# Reading a Charged and Greasy Face: A Minibinder Against Holo-[Acyl-Carrier-Protein] Synthase

The target is holo-[acyl-carrier-protein] synthase from Nevskiales, the enzyme that attaches the phosphopantetheine arm to acyl carrier protein. The site posed a mixed chemical problem. One side was rich in positive charge, with the target's R46, R50 and R54 near H47. Beside it lay a greasy patch around the target's F51 and F82. Further along, strands offered V30, V32, L34, C146 and V148, interrupted by the acids D33, D140 and E141. A binder had to satisfy charge in some places and bury nonpolar surface in others, often within a few residues.

Target sequence: MIRRRSGAYSAGSRVAGVVASAPAAALYGVGVDLLQISRLADVQARHPERFARRLLHPLEMQRLESLREAQRDPVNFLAKCFAVKEAFVKALGTGFRGIAHDEVGWVRGALGKPELVFSPKVEAVLRARGIGARHVSITDEIDFVCVVVTLERC

The starting binder was an 87-residue minibinder. Its helix 1 faced the arginines and the F51/F82 patch, helix 2 crossed L34, E141 and F144, and helix 3 ran along the strands.

Starting binder sequence: DRDRDRDRDDRDDEDEDDDEELDPFFGGPFDLEEWAEQFPAMIKLFIRTLKRALKTGNPADIKKAIFIAIVLIFELADFVKYVLANQ

Predicted structure:
Amino acid sequence: MIRRRSGAYSAGSRVAGVVASAPAAALYGVGVDLLQISRLADVQARHPERFARRLLHPLEMQRLESLREAQRDPVNFLAKCFAVKEAFVKALGTGFRGIAHDEVGWVRGALGKPELVFSPKVEAVLRARGIGARHVSITDEIDFVCVVVTLERC
Amino acid sequence: DRDRDRDRDDRDDEDEDDDEELDPFFGGPFDLEEWAEQFPAMIKLFIRTLKRALKTGNPADIKKAIFIAIVLIFELADFVKYVLANQ
């Protein structure tokens, strides 16, 4: 048993030529999006309710309402919502053909991990395309939001 | 005010001009001009996060720089796919 200093350190690239074969065939698609928060802020400020209604999944709208009750600026949250939907449709490969922005969203799971949510119509699309697990990673940096969505084949 | 099914029936004074103003932001599939307009900002973001990671050496900064680098690589791949598909 190799208990030296780095089980974790040896996790990825311990030996040249050793290839983990387990994950290679499961990927359906990857989509990313990078969004400048200030660009979204300018657009949404002109019509904040109209923008929110067009953008937000019902569960994201509930979160927006919570932010408003807490008197917190929603712009960072809205930017994350927008970037998630963009990254998702890129991963799916379709763009927003037949899928509206408010049919895709994200929530925090029990441990705070972001998780994708969908309308029943989009869930049916995912099932028809043989898509099982769906993952999202979100980060922000000053005036940018970055999102990665990965879709696994069933 | 507890009609759970009426999240947008309460008279938003919706104007078609408002929809037209939002449509460009909610634009459709890959837009080369929009992508090219944003590309310098994407590069600046990566350079900033890389410089910070190199300056601090702190694991959180390094992880963020790597995440941004991955995002940038995939954004470039999308551009290449678009160009190849449209010759």

Structures and outcomes alike were computed, not measured: each complex was predicted, and its binding was judged from the modelled interface. Each mutant below was compared with the reference, meaning the best-ranked design up to that point.

## Helix 1 and the arginine-rich side

The first mutant carried D18→H and D19→Y, and it ranked about level with the reference, which stayed in place. In the reference, the binder's D18 hydrogen-bonded to the target's H47, and D19 formed a salt bridge with R50. The new H18 still touched H47 but lost the hydrogen bond, while Y19 made only marginal contact with R50 and R54. Two acidic interactions had gone with little predicted penalty, perhaps because other acids on this helix still faced the arginines.

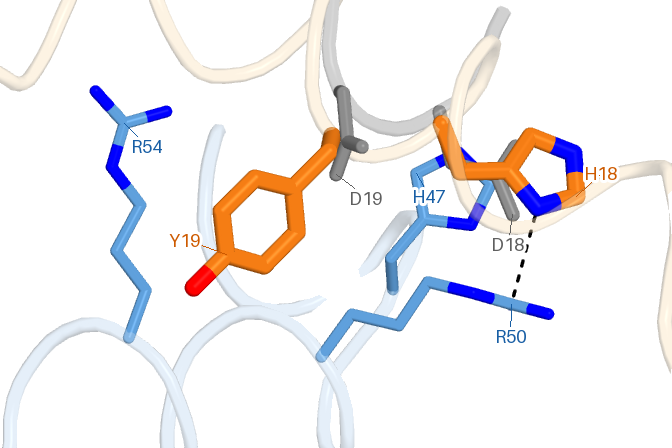
Close-up of D18→H and D19→Y, with the old side chains in gray, the new ones in orange, and the target's H47, R50 and R54 in blue. Throughout, dashed lines are the polar contacts of just the one model drawn; only those that persist from model to model count as bonds in the text.

Next came E14→Q, L22→F and F25→N together. This mutant ranked worse, so the reference was kept. The binder's F25 had been surrounded by the target's R39, L40, V43, F51 and F82, and L22 had rested against R50 and F51; E14 was only at the fringe of R50. The model could not place the mutant with confidence, so its new contacts cannot be read. A small, polar asparagine is a plausible liability in such a largely nonpolar setting, but the three mutations were not separated.

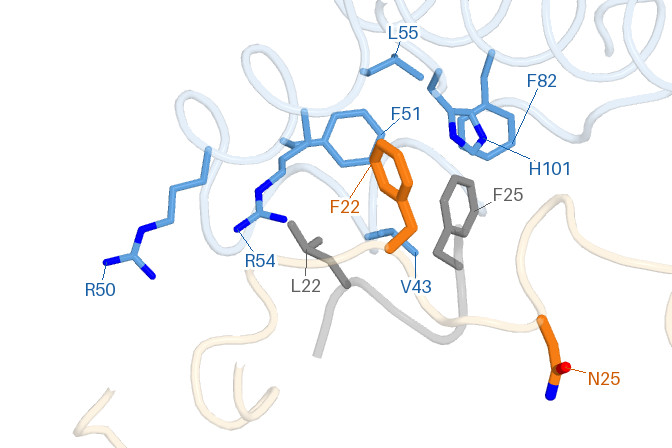
Close-up of L22→F and F25→N, with the target's V43, R50, F51, R54, L55, F82 and H101.

The third mutant combined F26→W with E75→K, one change on helix 1 and one on helix 3. It too ranked worse and was set aside. The binder's F26 had reached the target's F51, R54, L55, F82 and H101. At the other end, E75 paired with the target's K90, although it also sat near the like-charged D33. Again no trustworthy placement emerged. Lysine at 75 would have faced K90 with matching charge, which may have contributed; the tryptophan's share remained unknown.

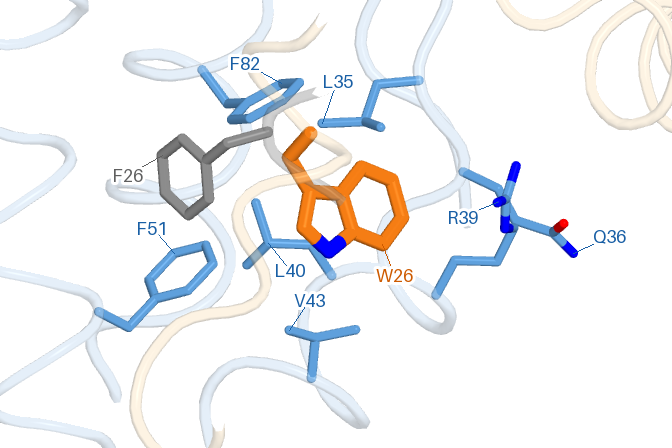
Close-up of F26→W, with the mutant laid onto the earlier design's pose and the target's L35, Q36, R39, L40, V43, F51 and F82 shown.

## Helix 2 over L34, E141 and F144

M42→A was tested alone. It ranked better and became the new reference. The binder's M42 had contacted the target's L34; the much smaller A42 kept that contact and added F144. Elsewhere, the binder's E21 now touched H47, and Q38 touched Q36. A likely reading is that the shorter side chain let the two surfaces fit more closely. Because this mutation stood alone, the predicted gain belongs to it.

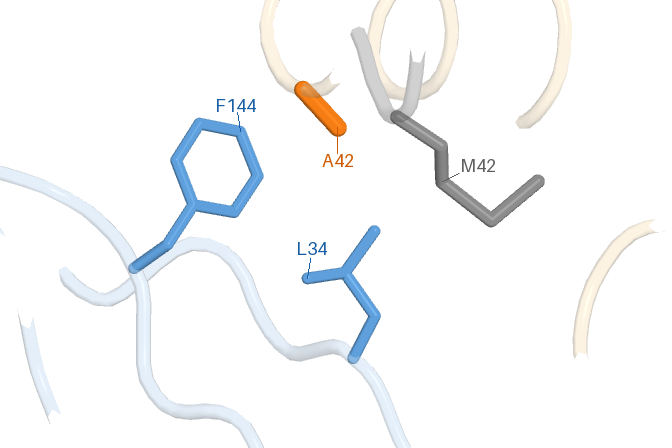
Close-up of M42→A, with the target's L34 and F144.

The following mutant paired R48→V on helix 2 with F67→L on helix 3. It ranked better, and both mutations entered the reference. The binder's R48 had rested on the target's I142, whereas V48 only grazed E141. L67 kept F67's contacts with S137, T139, C146 and V148 but gave up V147. The neighboring I68 gained C146, while A42 lost F144. With contacts both won and lost, the interface does not clearly explain the improvement, nor does it show which mutation mattered more.

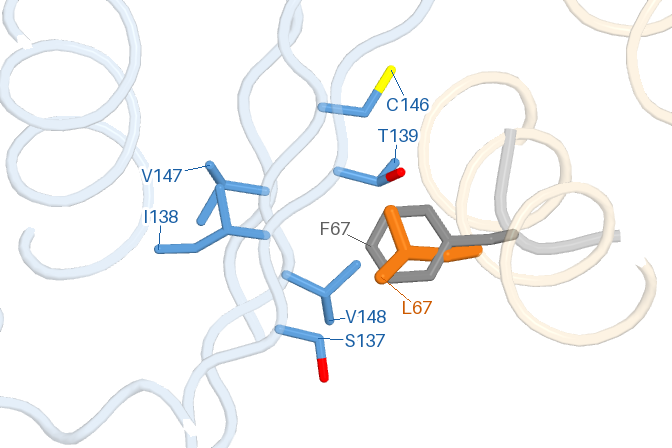
Close-up of F67→L, with the target's S137, I138, T139, C146, V147 and V148.

Then A41→G and F74→D were introduced together, and the mutant ranked far worse. The reference did not change. Its A41 touched the target's F144, and its F74 lay against V30 and V32. The mutant had no reliable modelled placement. The aspartate probably hurt, since it put a negative charge where an aromatic ring had met two valines. The glycine may have added to the damage, but this pairing cannot tell us.

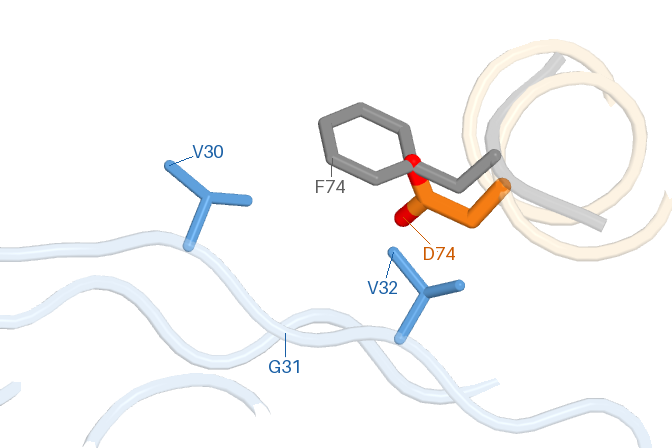
Close-up of F74→D, with the mutant laid onto the earlier design's pose and the target's V30, G31 and V32 shown.

A broader mutant carried D18→E, Q38→I, L45→K and V48→Y. It was expected to reduce affinity, ranking worse than the reference, which was retained. The predicted pose shifted. On helix 1, the binder's D18 had bonded to H47 and formed a salt bridge with R50; E18 merely skimmed R50. On helix 2, I38 kept Q38's contact with F144, while K45 held I142 and F144 but lost E141. Y48 gained E141 and I142, A42 gained F144, and T49 formed a hydrogen bond to E141. One possible cost was placing a charged lysine beside the nonpolar I142 and F144, though the four mutations remain entangled.

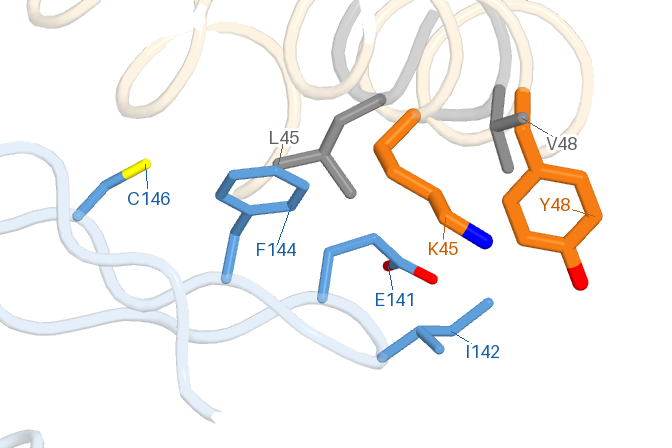
Close-up of L45→K and V48→Y, with the target's E141, I142, F144 and C146.

## From the F51/F82 patch to the V30/V32 strand

F26→L, L45→V and T49→V came next. The mutant ranked better and became the reference. The trade at position 26 was striking: the binder's F26 had touched F51, R54, L55, F82 and H101, while L26 kept only H101. V45 preserved its predecessor's contacts with E141, I142 and F144, and V49 stayed against E141. The pose moved, giving F25 contact with L35 and A42 contact with F144. Meanwhile D18 lost H47, L22 lost R50, and D23 lost its salt bridge with R54. The contact list does not account for the better rank, and a simple count of touches would have misled us.

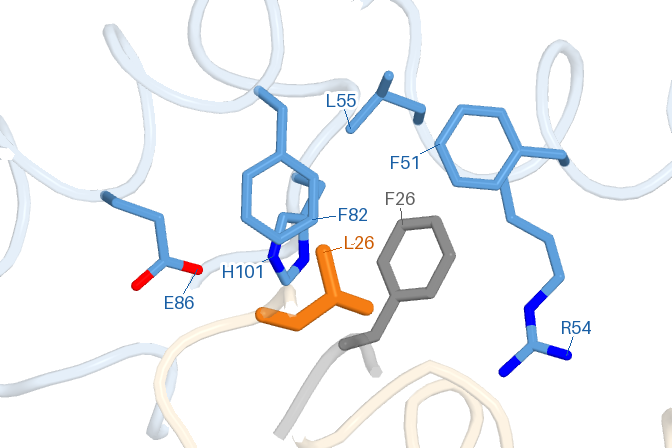
Close-up of F26→L, with the target's F51, R54, L55, F82, E86 and H101.

V48→I and F74→I gave a mutant ranked about the same, so the reference carried on unchanged. I48 still met the target's I142. I74 kept V32 but lost V30, while the shifted pose let E75 form a salt bridge with K90. Since both replacements were nonpolar, the near-tie suggests that greasy character mattered more here than an aromatic ring, at least in this pair.

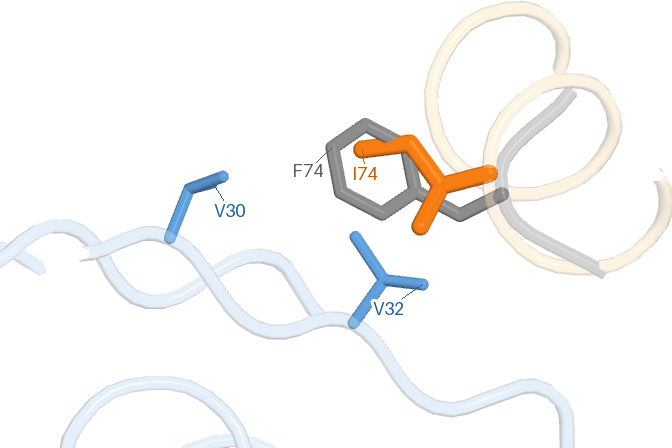
Close-up of F74→I, with the target's V30 and V32.

The next mutant joined E14→T, L26→F, F74→E and E75→D. It ranked worse, leaving the reference as it was. F26 recovered the broad contacts with F51, R54, L55, F82 and H101, and the shifted pose restored L22 to R50 and D23 to R54, while F25 gained F51. On helix 3, however, E74 exchanged V30 and V32 for a salt bridge with K90, and D75 lost L34. A42 also lost L34, and L67 lost S137 and T139. The likely weak point was charge replacing nonpolar contact at 74, although no mutation was isolated.

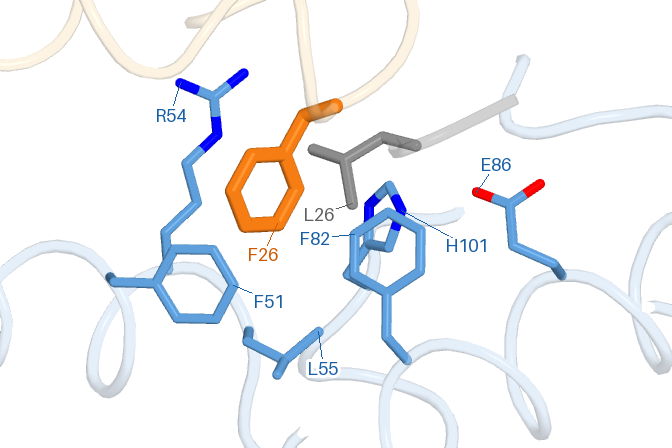
Close-up of L26→F, with the target's F51, R54, L55, F82, E86 and H101.

E16→D, tested alone, changed almost nothing in rank, and the reference held. Neither the binder's E16 nor D16 made a steady contact with the target, although the predicted pose shifted. The mutation kept the negative charge and shortened the side chain slightly, so a neutral result is unsurprising.

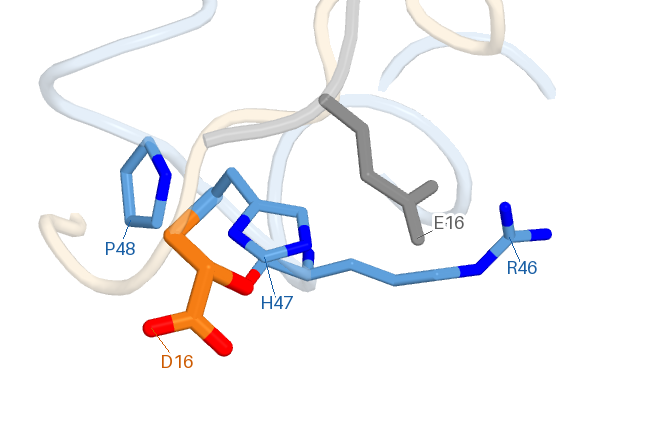
Close-up of E16→D, with the old binder laid onto the new pose and the target's R46, H47 and P48 shown.

## The central seam between helices 2 and 3

V49→A and V71→I together ranked far worse, and the reference was unchanged. A49 lost V49's contact with the target's E141. By contrast, I71 kept V32, L34 and C146 and added V147 and V148, while D18 gained a salt bridge with R54. The smaller alanine may have left the E141 side underfilled, but the contacts do not explain so large a drop.

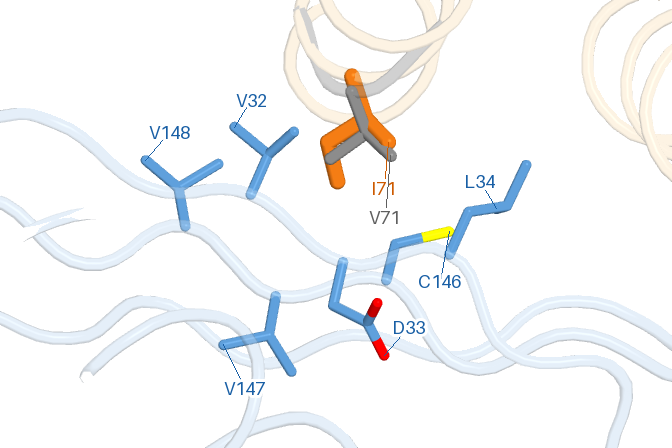
Close-up of V71→I, with the target's V32, D33, L34, C146, V147 and V148.

D13→E, A42→S, V49→T and E75→D were then combined. The result ranked far worse and was discarded. In the reference, A42 touched the target's L34 and F144, V49 touched E141, and E75 touched L34 despite its proximity to the like-charged D33. D13 made no steady contact. The model settled on no dependable arrangement for the mutant. A polar serine facing L34 and F144 is a reasonable suspect, but only one of several.

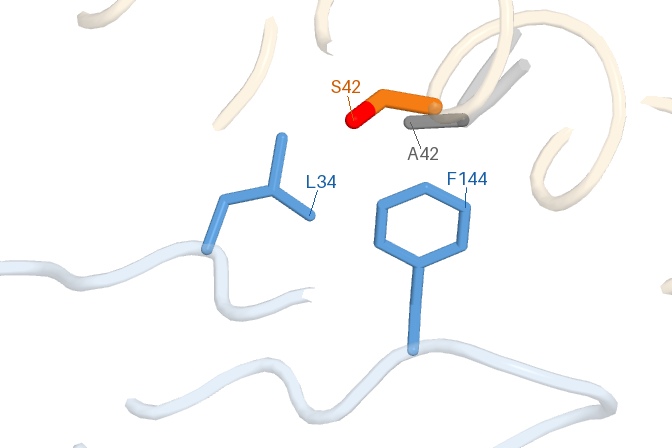
Close-up of A42→S, with the mutant laid onto the earlier design's pose and the target's L34 and F144 shown.

Another mutant brought together E21→N, R52→N and L67→R. It ranked far worse, so the reference remained. The binder's E21 lost its hydrogen bond to H47, and R52 lost its salt bridge with E141. R67 gained a hydrogen bond to S137 but gave up L67's contacts with I138, T139 and V148. F25 lost L35, and K64 lost its hydrogen bond to the backbone of D140, while E75 gained one to the backbone of L34. Losing the opposite-charge pair at R52 probably weakened the interface, alongside the burden of a charged arginine at 67.

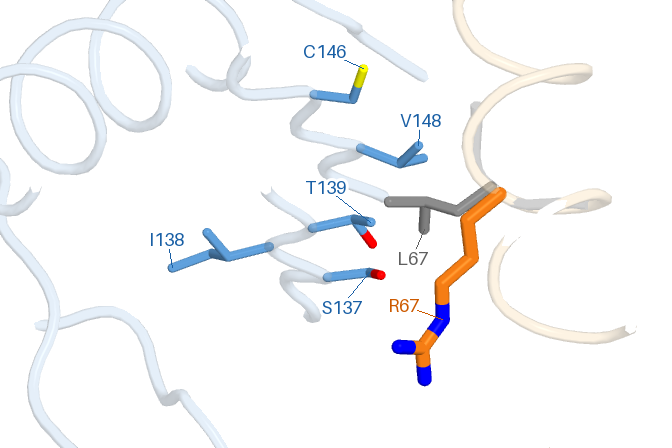
Close-up of L67→R, with the target's S137, I138, T139, C146 and V148.

With D13→E, A42→Q and L67→I, the mutant again ranked far worse than the reference, which was kept. Q42 still reached L34 and F144, so the contact list alone hid any problem there. I67 kept S137 and T139 but lost I138 and V148; the nearby I70 picked up V148. E13, like D13, made no steady contact. Glutamine's larger, polar side chain seems poorly matched to L34 and F144, though isoleucine at 67 may share the blame.

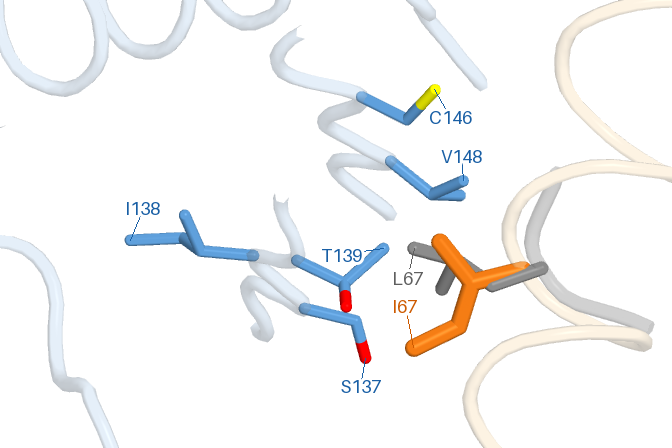
Close-up of L67→I, with the target's S137, I138, T139, C146 and V148.

## The R39–F144 edge and the strands

E16→D, Q38→I, I68→M and D78→E formed the next mutant. It ranked better, and all four mutations passed into the reference. I38 kept the target's R39 and exchanged Q36 for F144, a sensible match between nonpolar side chains. M68 held I68's contact with C146, while positions 16 and 78 made no steady contact before or after. F25 gained H101 but lost L35 and R39, and L22 lost F51. The I38 contact may have helped, but the improvement belongs to the group.

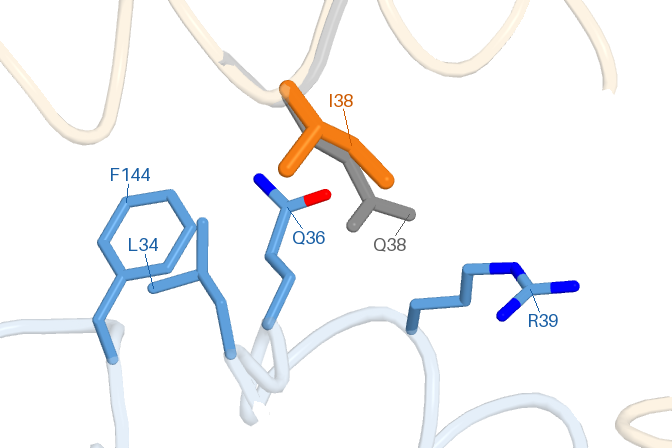
Close-up of Q38→I, with the target's L34, Q36, R39 and F144.

A42→F, V49→R and E75→V were predicted to reduce affinity: the mutant ranked far worse, and the reference stood. Once more, the model offered no placement firm enough to interpret. Before the change, A42 touched L34 and F144, V49 touched E141, and E75 touched L34. Phenylalanine is nonpolar but far bulkier than alanine, so crowding at 42 is a plausible cause. The arginine and the loss of charge at 75 prevent a firmer conclusion.

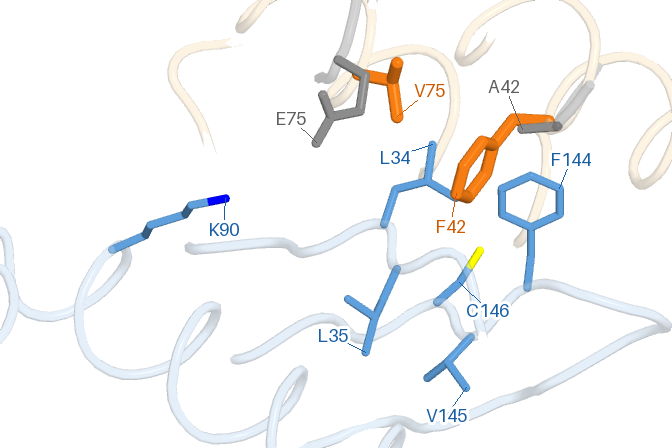
Close-up of A42→F and E75→V, with the mutant laid onto the earlier design's pose and the target's L34, L35, K90, F144, V145 and C146 shown.

Finally, F39→Y, A42→V and L67→I ranked worse, and the reference survived. V42 kept L34 and F144, but I67 again lost I138 and V148, while I38 lost F144. I70 gained V148, and E75 gained V32 and a salt bridge with K90. Position 39 made no steady contact in either form. Even valine's modest extra bulk at 42 may have been unwelcome, although the change at 67 is an equally open explanation.

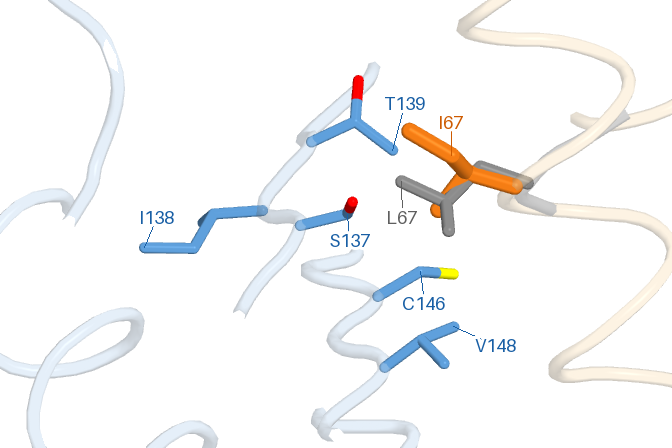
Close-up of L67→I, with the target's S137, I138, T139, C146 and V148.

The overall best was therefore the mutant that introduced I38 and M68 along with D16 and E78, built on the earlier gains at 26, 42, 45, 48, 49 and 67. It ranked far better than the starting design, with a confidently predicted interface.

Final binder sequence: DRDRDRDRDDRDDEDDDDDEELDPFLGGPFDLEEWAEIFPAAIKVFIVVLKRALKTGNPADIKKAILMAIVLIFELAEFVKYVLANQ

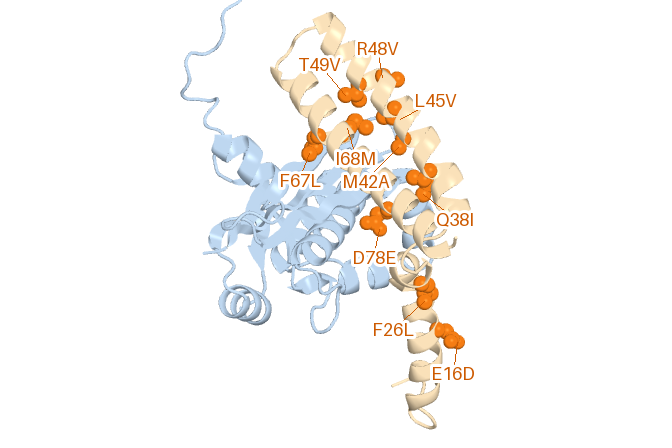
The whole final complex, with the target in pale blue, the binder in pale orange, and side chains that differ from the start as orange spheres.

## What this target wants from a binder

The predictions favored a compact, nonpolar center on helix 2. Position 42 carried the clearest lesson: alanine beat methionine on its own, and every later replacement, whether serine, glutamine, phenylalanine or valine, belonged to a losing mutant. Small and nonpolar is the best guess for the spot facing the target's L34 and F144. Around it, valine at 45 and 49 and isoleucine at 38 suited the final design, though each arrived in company, and isoleucine at 38 had also appeared in a losing group.

On helix 3, the predictions favored leucine at 67, against S137, I138, T139 and V148. Arginine and isoleucine there both appeared in losing mutants, never alone. Position 74, facing V30 and V32, called for a nonpolar side chain: isoleucine was tolerated in a neutral pair, while both acids came in losing groups. V71 and M68 completed this greasy strip along V32, L34 and C146.

Charge still had its place at the rim. R52 and K64 both paired with the target's E141, and the mutant that lost R52 fell far, though not for that reason alone. E75 was best left as glutamate; lysine, aspartate and valine all accompanied losses. On helix 1, by contrast, individual acids facing the arginines looked more expendable, and leucine at 26 served the final design despite touching less than phenylalanine.

The main things to avoid, then, were bulk or polarity at 42 and charge at 67 or 74. The broader caution is that more contacts did not reliably mean a better rank. These remain predictions, and whether any of these designs binds is unknown.